# Designing a minibinder against a YlbF family regulator

The target is a YlbF family regulator from a Tissierellia bacterium, possibly just one domain of the protein.

Target sequence: MNPYDKARELKTAIELSQDYKKFNEAKEKLEEDKAASEMVEDFREKQFDLQRRQMLGEELGQEEMDKVQELYSILSMNKIAAEYLAAEFSYARLMQDISEILAELME

Its binding site is helical. One stretch runs from E41 to L56 and another from Y84 to the end of the chain, with F23 and K27 also contributing. The binder has 85 residues and meets this surface with helices 1, 3 and 4.

Starting design: EERRLTKAEKRVLELLETLAKLFGGDEEVEEAAEYLRSNGKSLFFFYFKVQKFVRRKKKKGDNPKKIFLAKQFLRQIILLVINDD

Here is the predicted structure of the unmutated complex.
């Protein structure tokens, strides 16, 4: 069994998956909608910063947490943004799951 | 910092530096951060660096709370990977 052939088969399987297709379709639609794109980017930056600060042990105010949750709620009402975030989550999960299988070869 | 980093590379660098601080400094993570500053690599390269680091700390029986927090890095890097051109 040739691992290089199997790796290319895996790549093809990912490219043919609904997760990959839905993510790229949703990403194209998001990029065509400037308002939705800006909202998603703003949310991602805030979420990243809050998560990093929590990892460093910073106590986050309830007001800050509520603000991020409010932004997520607004994004969920935008069909383009909501479809993008759902598709992104599913595709990221697929890629992470595959990466975990490969990681079983490490340590 | 003379090499101009992409936005995604800056995010990964921030995560690597945060990871080092969380575990009180770590030579492998600090070397990965310096490598990122000096050289461009696929972001997936750094994902596997972090994944290996997390697995090693878990095997050593390090603080479970820190391990859980470090695993959040893996998802953040994957999000950067799938959104990177």
């Amino acid at each position: 069994m040739n691992p290089y052939d199997k790796a290319r088969e895996l790549k093809t399987a990912i490219e043919l998956s609904q997760d990959y297709k839905k993510f790229n379709e949703a990403k194209e639609k998001l990029e065509e909608d400037k308002a939705a794109s800006e909202m998603v980017e703003d949310f991602r930056e805030k979420q990243f910063d809050l998560q990093r600060r929590q990892m460093l042990g910073e106590e986050l105010g309830q007001e800050e947490m509520d603000k991020v949750q409010e932004l997520y709620s607004i994004l969920s009402m935008n069909k383009i943004a909501a479809e993008y975030l759902a598709a992104e989550f599913s595709y990221a999960r697929l890629m992470q799951d595959i990466s975990e299988i490969l990681a079983e070869l490490m340590e | 910092e003379e090499r101009r980093l992409t936005k995604a590379e800056k995010r990964v660098l921030e995560l690597l530096e945060t990871l080092a601080k969380l575990f009180g400094g770590d030579e492998e993570v600090e070397e990965a951060a310096e490598y990122l500053r000096s050289n461009g690599k696929s972001l997936f390269f750094f994902y596997f660096k972090v994944q290996k680091f997390v697995r090693r700390k878990k095997k050593k029986g390090d603080n479970p709370k820190k391990i859980f927090l470090a695993k959040q890095f893996l998802r953040q890097i994957i999000l950067l990977v799938i959104n990177d051109d």

Every structure and binding outcome here is computed by a model, and none is measured experimentally. Each step modifies the best design so far and is compared with it. Target residues are labeled as such, and all others belong to the binder.

## Helices 4 and 1 at the target's glutamates

Step 1 is L79N, in helix 4, where the leucine rests against target E88. Our model estimates that it leaves binding about the same. The asparagine only grazes target E88 and A92, so the leucine's packing probably contributes little. The starting design stays.

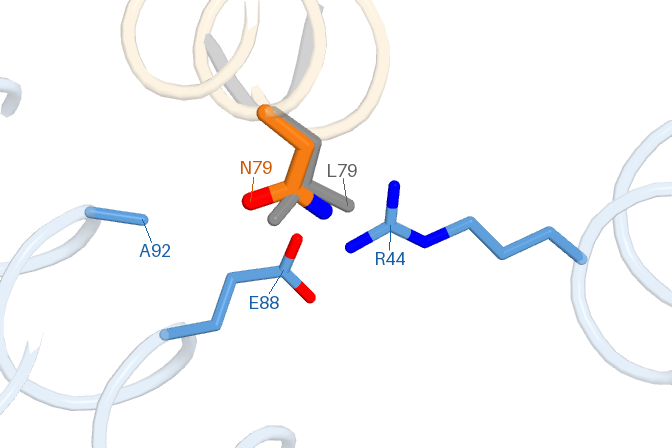
L79N beside target R44, E88 and A92, with the old side chain gray, the new one orange and target residues blue. Dashes in these pictures mark polar contacts in a single prediction; the text counts only contacts that most of the models share.

Step 2 is K7G, in helix 1, replacing a lysine that forms salt bridges with target E41 and E45. The predicted verdict is neutral, and K7 stays. Glycine makes no lasting contact. The bridges may be worth little because water competes for exposed charges.

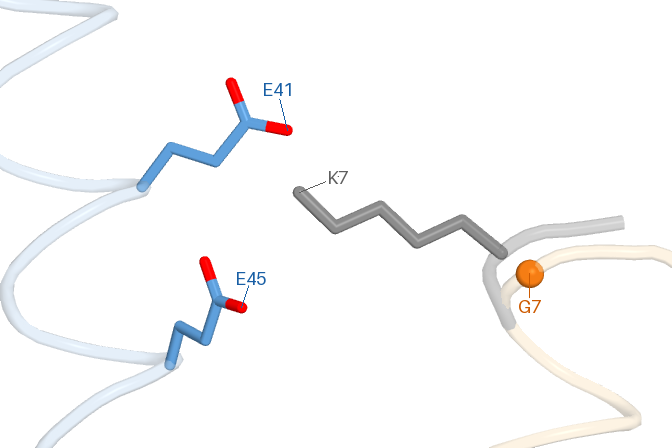
K7G with target E41 and E45.

## Helix 3 and the flanking helices

Step 3 combines R11A in helix 1 with Y47L and R55N in helix 3. R11 pairs with target E45 and lies on target F48, Y47 rests on target S99, and R55 pairs with target E100 and touches target A103. Following these changes, the binder is expected to bind less tightly, so they are dropped. A11 and L47 hardly reach the target, N55 hydrogen-bonds to target E107, and both salt bridges disappear. Any of these losses could matter.

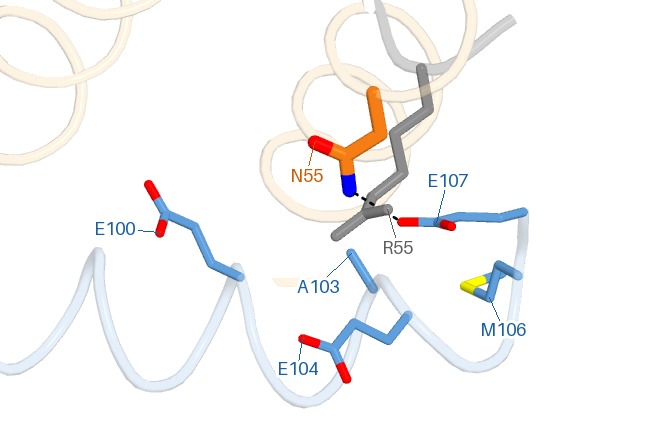
R55N with target E100, A103, E104, M106 and E107.

Step 4 couples R11L with Q51M. R11 contacts target E45 and F48, while Q51, in helix 3, hydrogen-bonds to target E100 and touches target A103. Our model estimates little difference in binding, and neither is kept. L11 still meets target F48, and M51 lies across target S99, E100 and A103. Nonpolar packing may offset the lost polar bonds, which include R55's salt bridge.

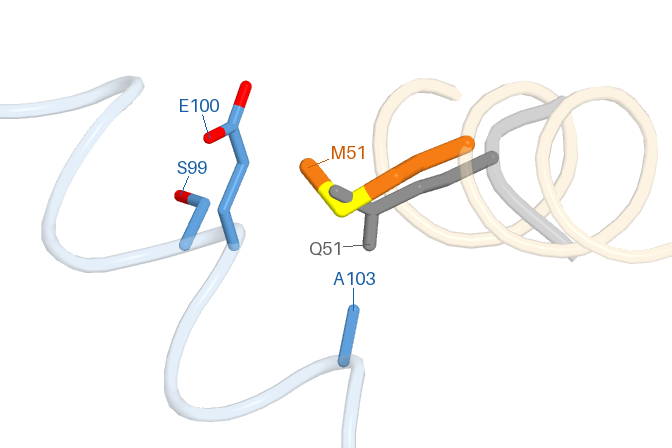
Q51M with target S99, E100 and A103.

Step 5 makes R55E, Q76Y and N83Q. R55 pairs with target E100. In helix 4, Q76 hydrogen-bonds to target Q51, and N83 to target Y84 and E88. Looking at the trio, the predicted verdict is neutral, and it is set aside. E55 sits near the like charge of target E107, Y76 leans on target F48 and Q51, and Q83 bonds to target K27 and E88. Gains and losses may cancel.

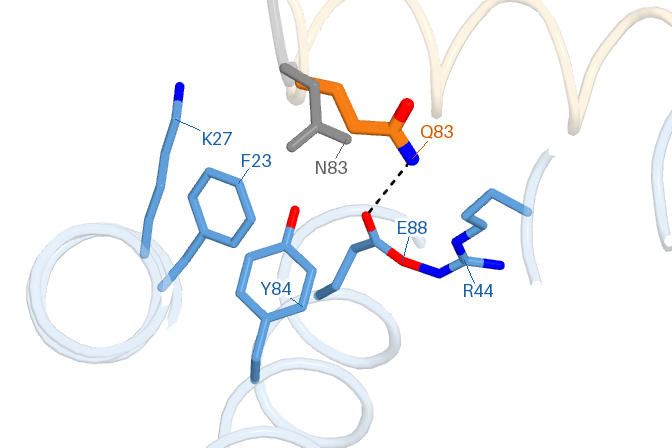
N83Q with target F23, K27, R44, Y84 and E88.

Step 6 is Y47R, replacing the ring that rests on target S99. Following it, the binder is predicted to hold the target less tightly, so Y47 stays. Arginine hydrogen-bonds to that serine, but a flexible, charged chain is probably a poor substitute for the ring's broad packing surface.

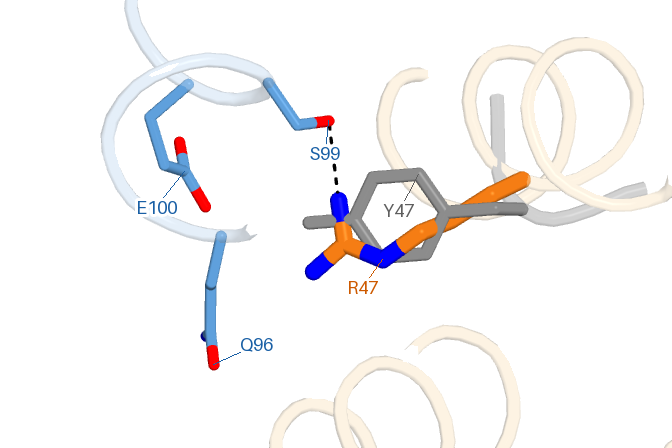
Y47R with target Q96, S99 and E100.

## Helix 4 across the middle of the site

Step 7 is Q72M, at a glutamine lying against target M55. Our model estimates that binding hardly changes, and Q72 remains. Methionine touches both target M55 and Q51, apparently without a useful gain.

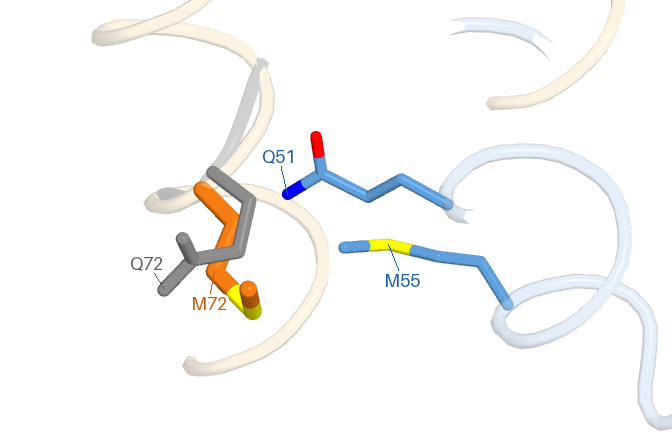
Q72M with target Q51 and M55.

Step 8 brings together E14P, F44V and Q76E. E14, in helix 1, lies on target F48. F44, in helix 3, touches target M95, and Q76 bonds to target Q51. The predicted verdict is unfavorable, and all three are discarded. P14 only brushes target R52, V44 loses contact, and E76 touches target Q51 without the hydrogen bond. Salt bridges from K7 and R55 are lost too. Proline may distort helix 1, though its effect is not isolated.

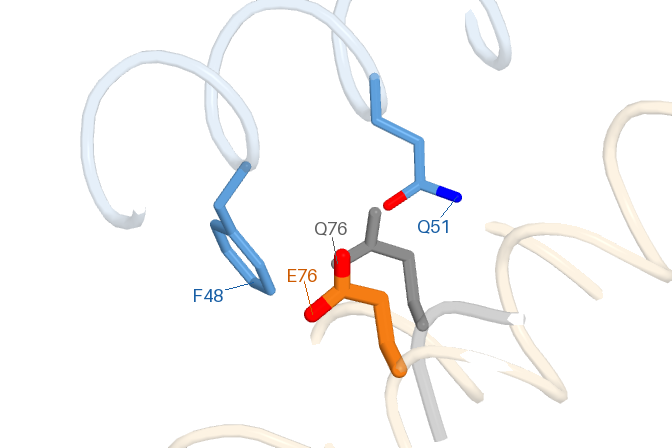
Q76E with target F48 and Q51.

Step 9 is I78M, where isoleucine sits against target A92 and M95. Following this change, the binder is expected to bind more tightly, and it becomes the best design so far. Methionine keeps both contacts and reaches target Q96, while Y47 gains a hydrogen bond to that same glutamine. A longer, unbranched side chain probably fits this surface better.

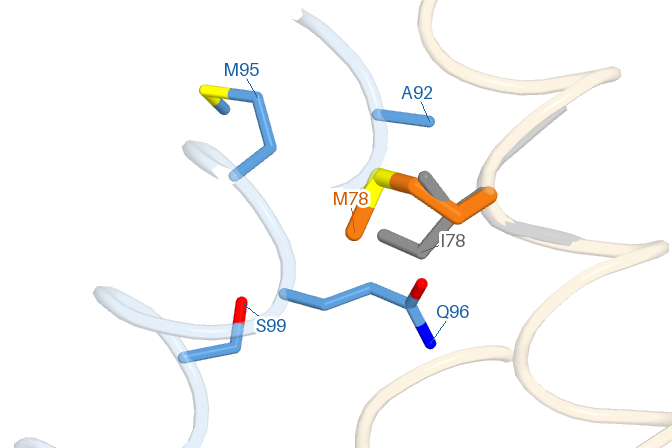
I78M with target A92, M95, Q96 and S99.

## Around target F48, Q51 and M55

Step 10 is E14Q, at the glutamate lying on target F48. Our model estimates essentially unchanged binding, so E14 stays. Glutamine packs on the same ring, suggesting that shape matters more here than charge.

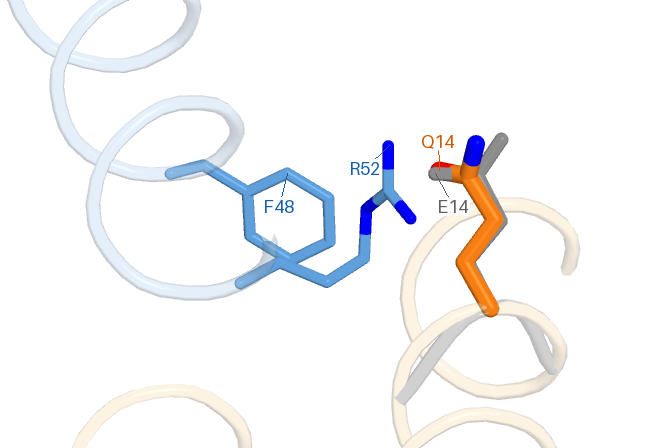
E14Q with target F48 and R52.

Step 11 combines K21A, L69Y and F73I. K21, in helix 1, touches target L56, while L69 and F73, in helix 4, both contact target M55. The predicted verdict is favorable, and all three are carried forward. A21 nearly loses contact, but Y69 and I73 still meet target M55. T18 regains a contact with that methionine, lost in step 9, and hydrogen-bonds to target R52. Better nesting around the methionine is plausible, although no single change can take the credit.

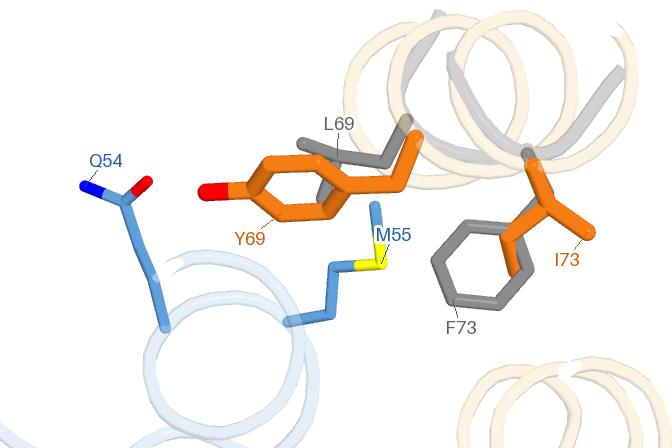
L69Y and F73I with target Q54 and M55.

Step 12 makes R75A, Q76E and D85N. R75, in helix 4, touches target F89 and bonds to target Q96, but lies near the positive target R93. Q76 bonds to target Q51, and D85, at the chain's end, grazes target K27. Following these changes, predicted binding is about as tight as before, and none is kept. A75 scarcely reaches target Q96, E76 and Y47 lose their hydrogen bonds, and N85 remains peripheral. Relief of charge repulsion may balance the losses.

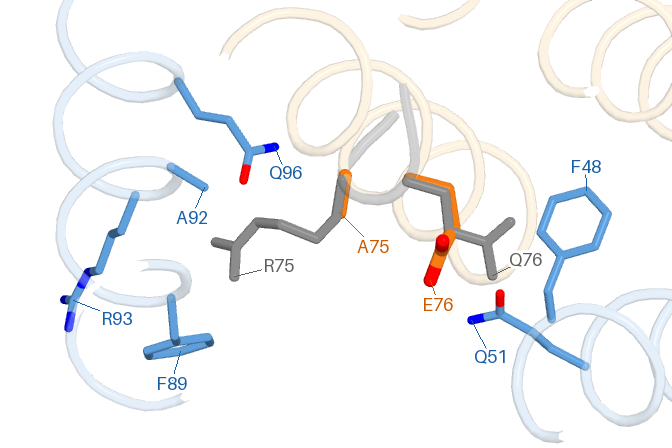
R75A and Q76E with target F48, Q51, F89, A92, R93 and Q96.

## The contact faces of helices 3 and 1

Step 13 pairs F48M with Q51L, both in helix 3. The binder's F48 by now only skims target S99, while its Q51 touches target S99 and A103 and bonds to target E100. Our model estimates that the pair boosts binding, and both are adopted. M48 spreads over target S99, A103 and M106, and L51 covers target S99, E100 and A103. Together they probably form a better nonpolar patch, but their shares cannot be separated.

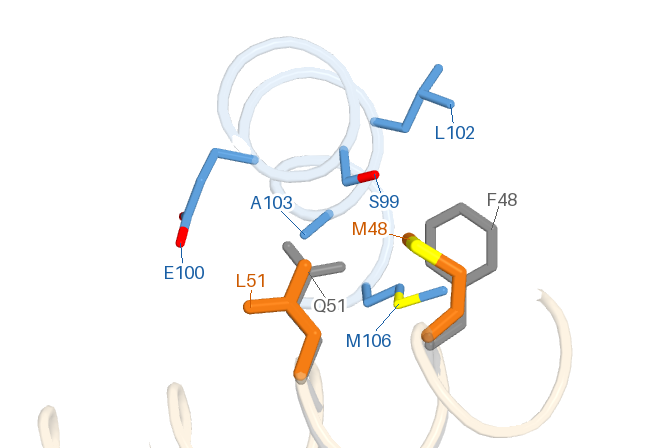
Q51L and F48M with target S99, E100, L102, A103 and M106.

Step 14 is R11K, at the arginine contacting target E45 and F48. The predicted verdict is neutral, and R11 stays. Lysine keeps the salt bridge but leaves the ring, a contact that seems dispensable.

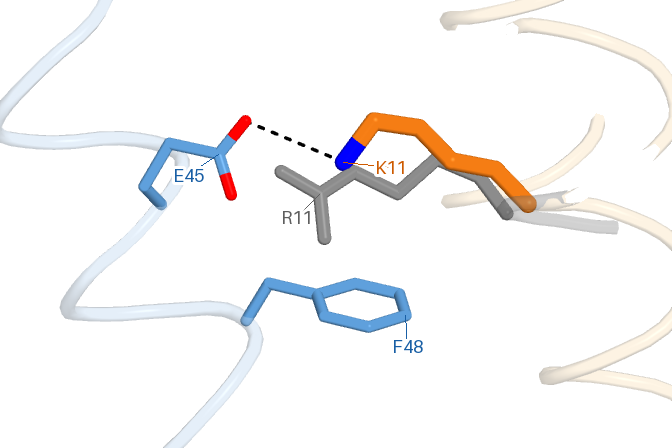
R11K with target E45 and F48.

Step 15 combines K7R, L15F and L51R. K7 pairs with target E41 and E45, L15 in helix 1 touches target F48, and L51 covers target S99, E100 and A103. Following these changes, binding is expected to weaken, so they are dropped. R7 has no stable partner, and F15 still meets target F48. R51 forms salt bridges with target E100 and E107, but positions 47, 48 and 51 all lose their packing on target S99. That disruption may outweigh the new charge pairs, though the other changes could contribute.

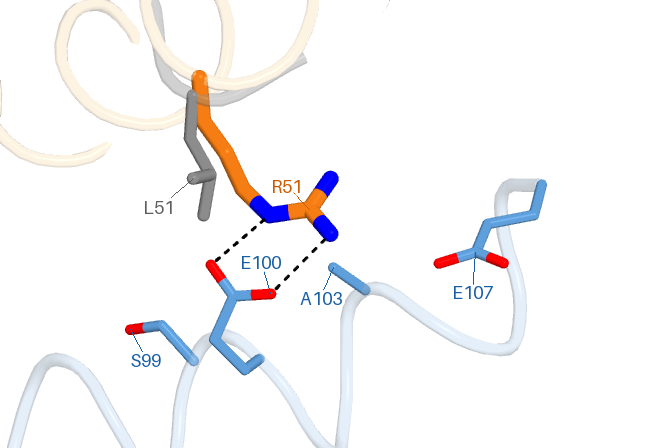
L51R with target S99, E100, A103 and E107.

Step 16 is K59R, at a helix 3 lysine with no lasting target contact. Our model estimates no real change in binding, and K59 remains. Arginine just brushes target E107, probably too lightly to matter.

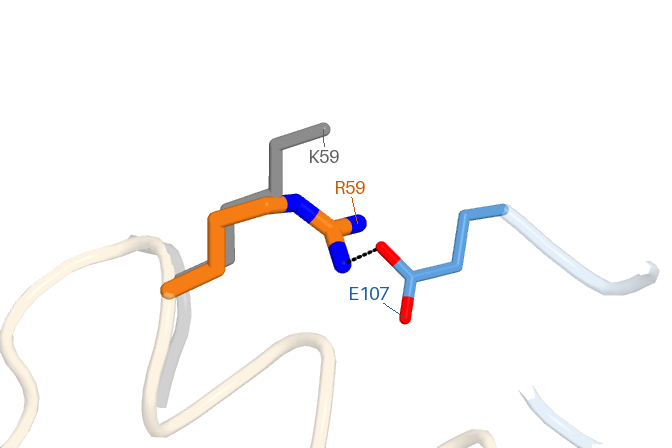
K59R with target E107.

Step 17 is Y47Q. The tyrosine now lies on target Q96 and S99 and hydrogen-bonds to the former. The predicted verdict is unfavorable, so tyrosine stays. Glutamine preserves the bond but loses the packing, and R75 gives up contacts with target F89, A92 and Q96. As in step 6, a hydrogen bond seems unable to replace the ring.

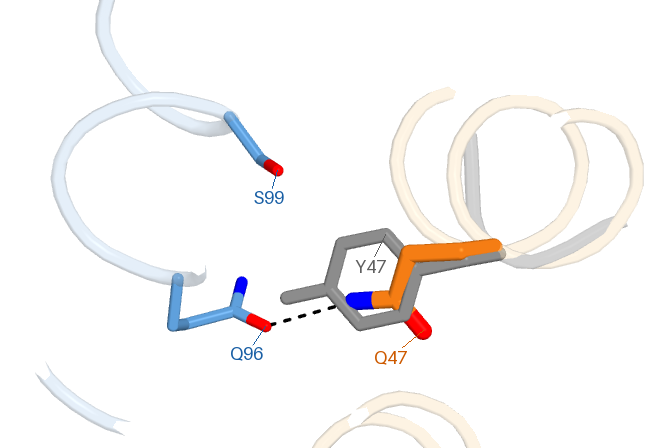
Y47Q with target Q96 and S99.

Step 18 joins R11K, E14Q and K59R. R11 contacts target E45 and F48, E14 lies on target F48, and K59 has no steady partner. Following all three, predicted binding stays about level, and they are not kept. K11 holds both contacts, Q14 adds target R52, and R59 remains unengaged. These conservative changes appear no more useful together than apart.

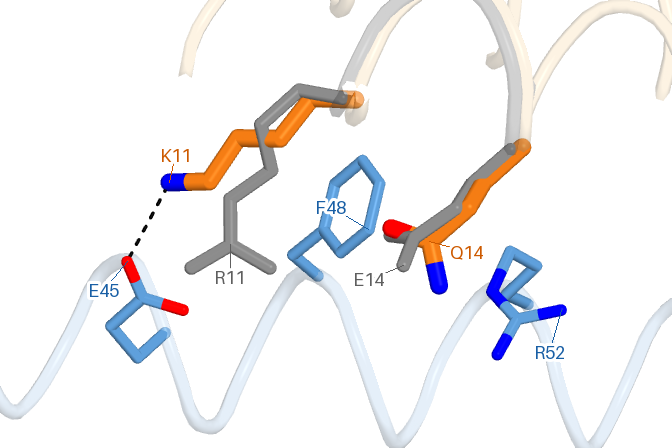
R11K and E14Q with target E45, F48 and R52.

## What the target wants from a binder

The best design overall comes from step 13 and carries K21A, F48M, Q51L, L69Y, F73I and I78M. It is predicted to bind far better than the starting design, with a confidently modelled interface.

Final design: EERRLTKAEKRVLELLETLAALFGGDEEVEEAAEYLRSNGKSLFFFYMKVLKFVRRKKKKGDNPKKIFYAKQILRQIMLLVINDD

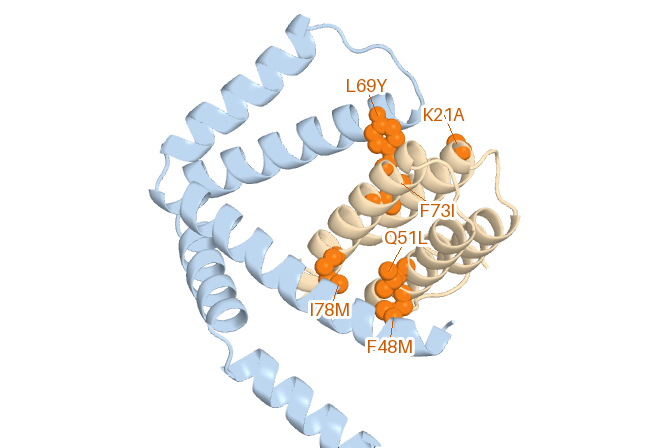
The final complex, with the target pale blue, the binder pale orange and side chains that differ from the start as orange spheres.

The predictions favor close packing along the target helix from A92 to M106. The clearest single-residue preferences are a flexible methionine at 78, against target A92, M95 and Q96, and tyrosine at 47, against target Q96 and S99. Nonpolar M48 and L51 are favored as a pair beside them. Around target M55, Y69 and I73 are favored as a group with A21. L15 on target F48 and I82 on target F23, Y91 and A92 also carry contacts, though neither is tested alone.

The polar edge appears more forgiving: the salt bridges at 7 can go, and conservative changes at 11, 14 and 59 make little predicted difference. The predictions argue against trading the ring at 47 for a flexible polar chain. More tentatively, since each comes with other changes, they discourage proline within helix 1 and arginine at 51, even when it offers new salt bridges.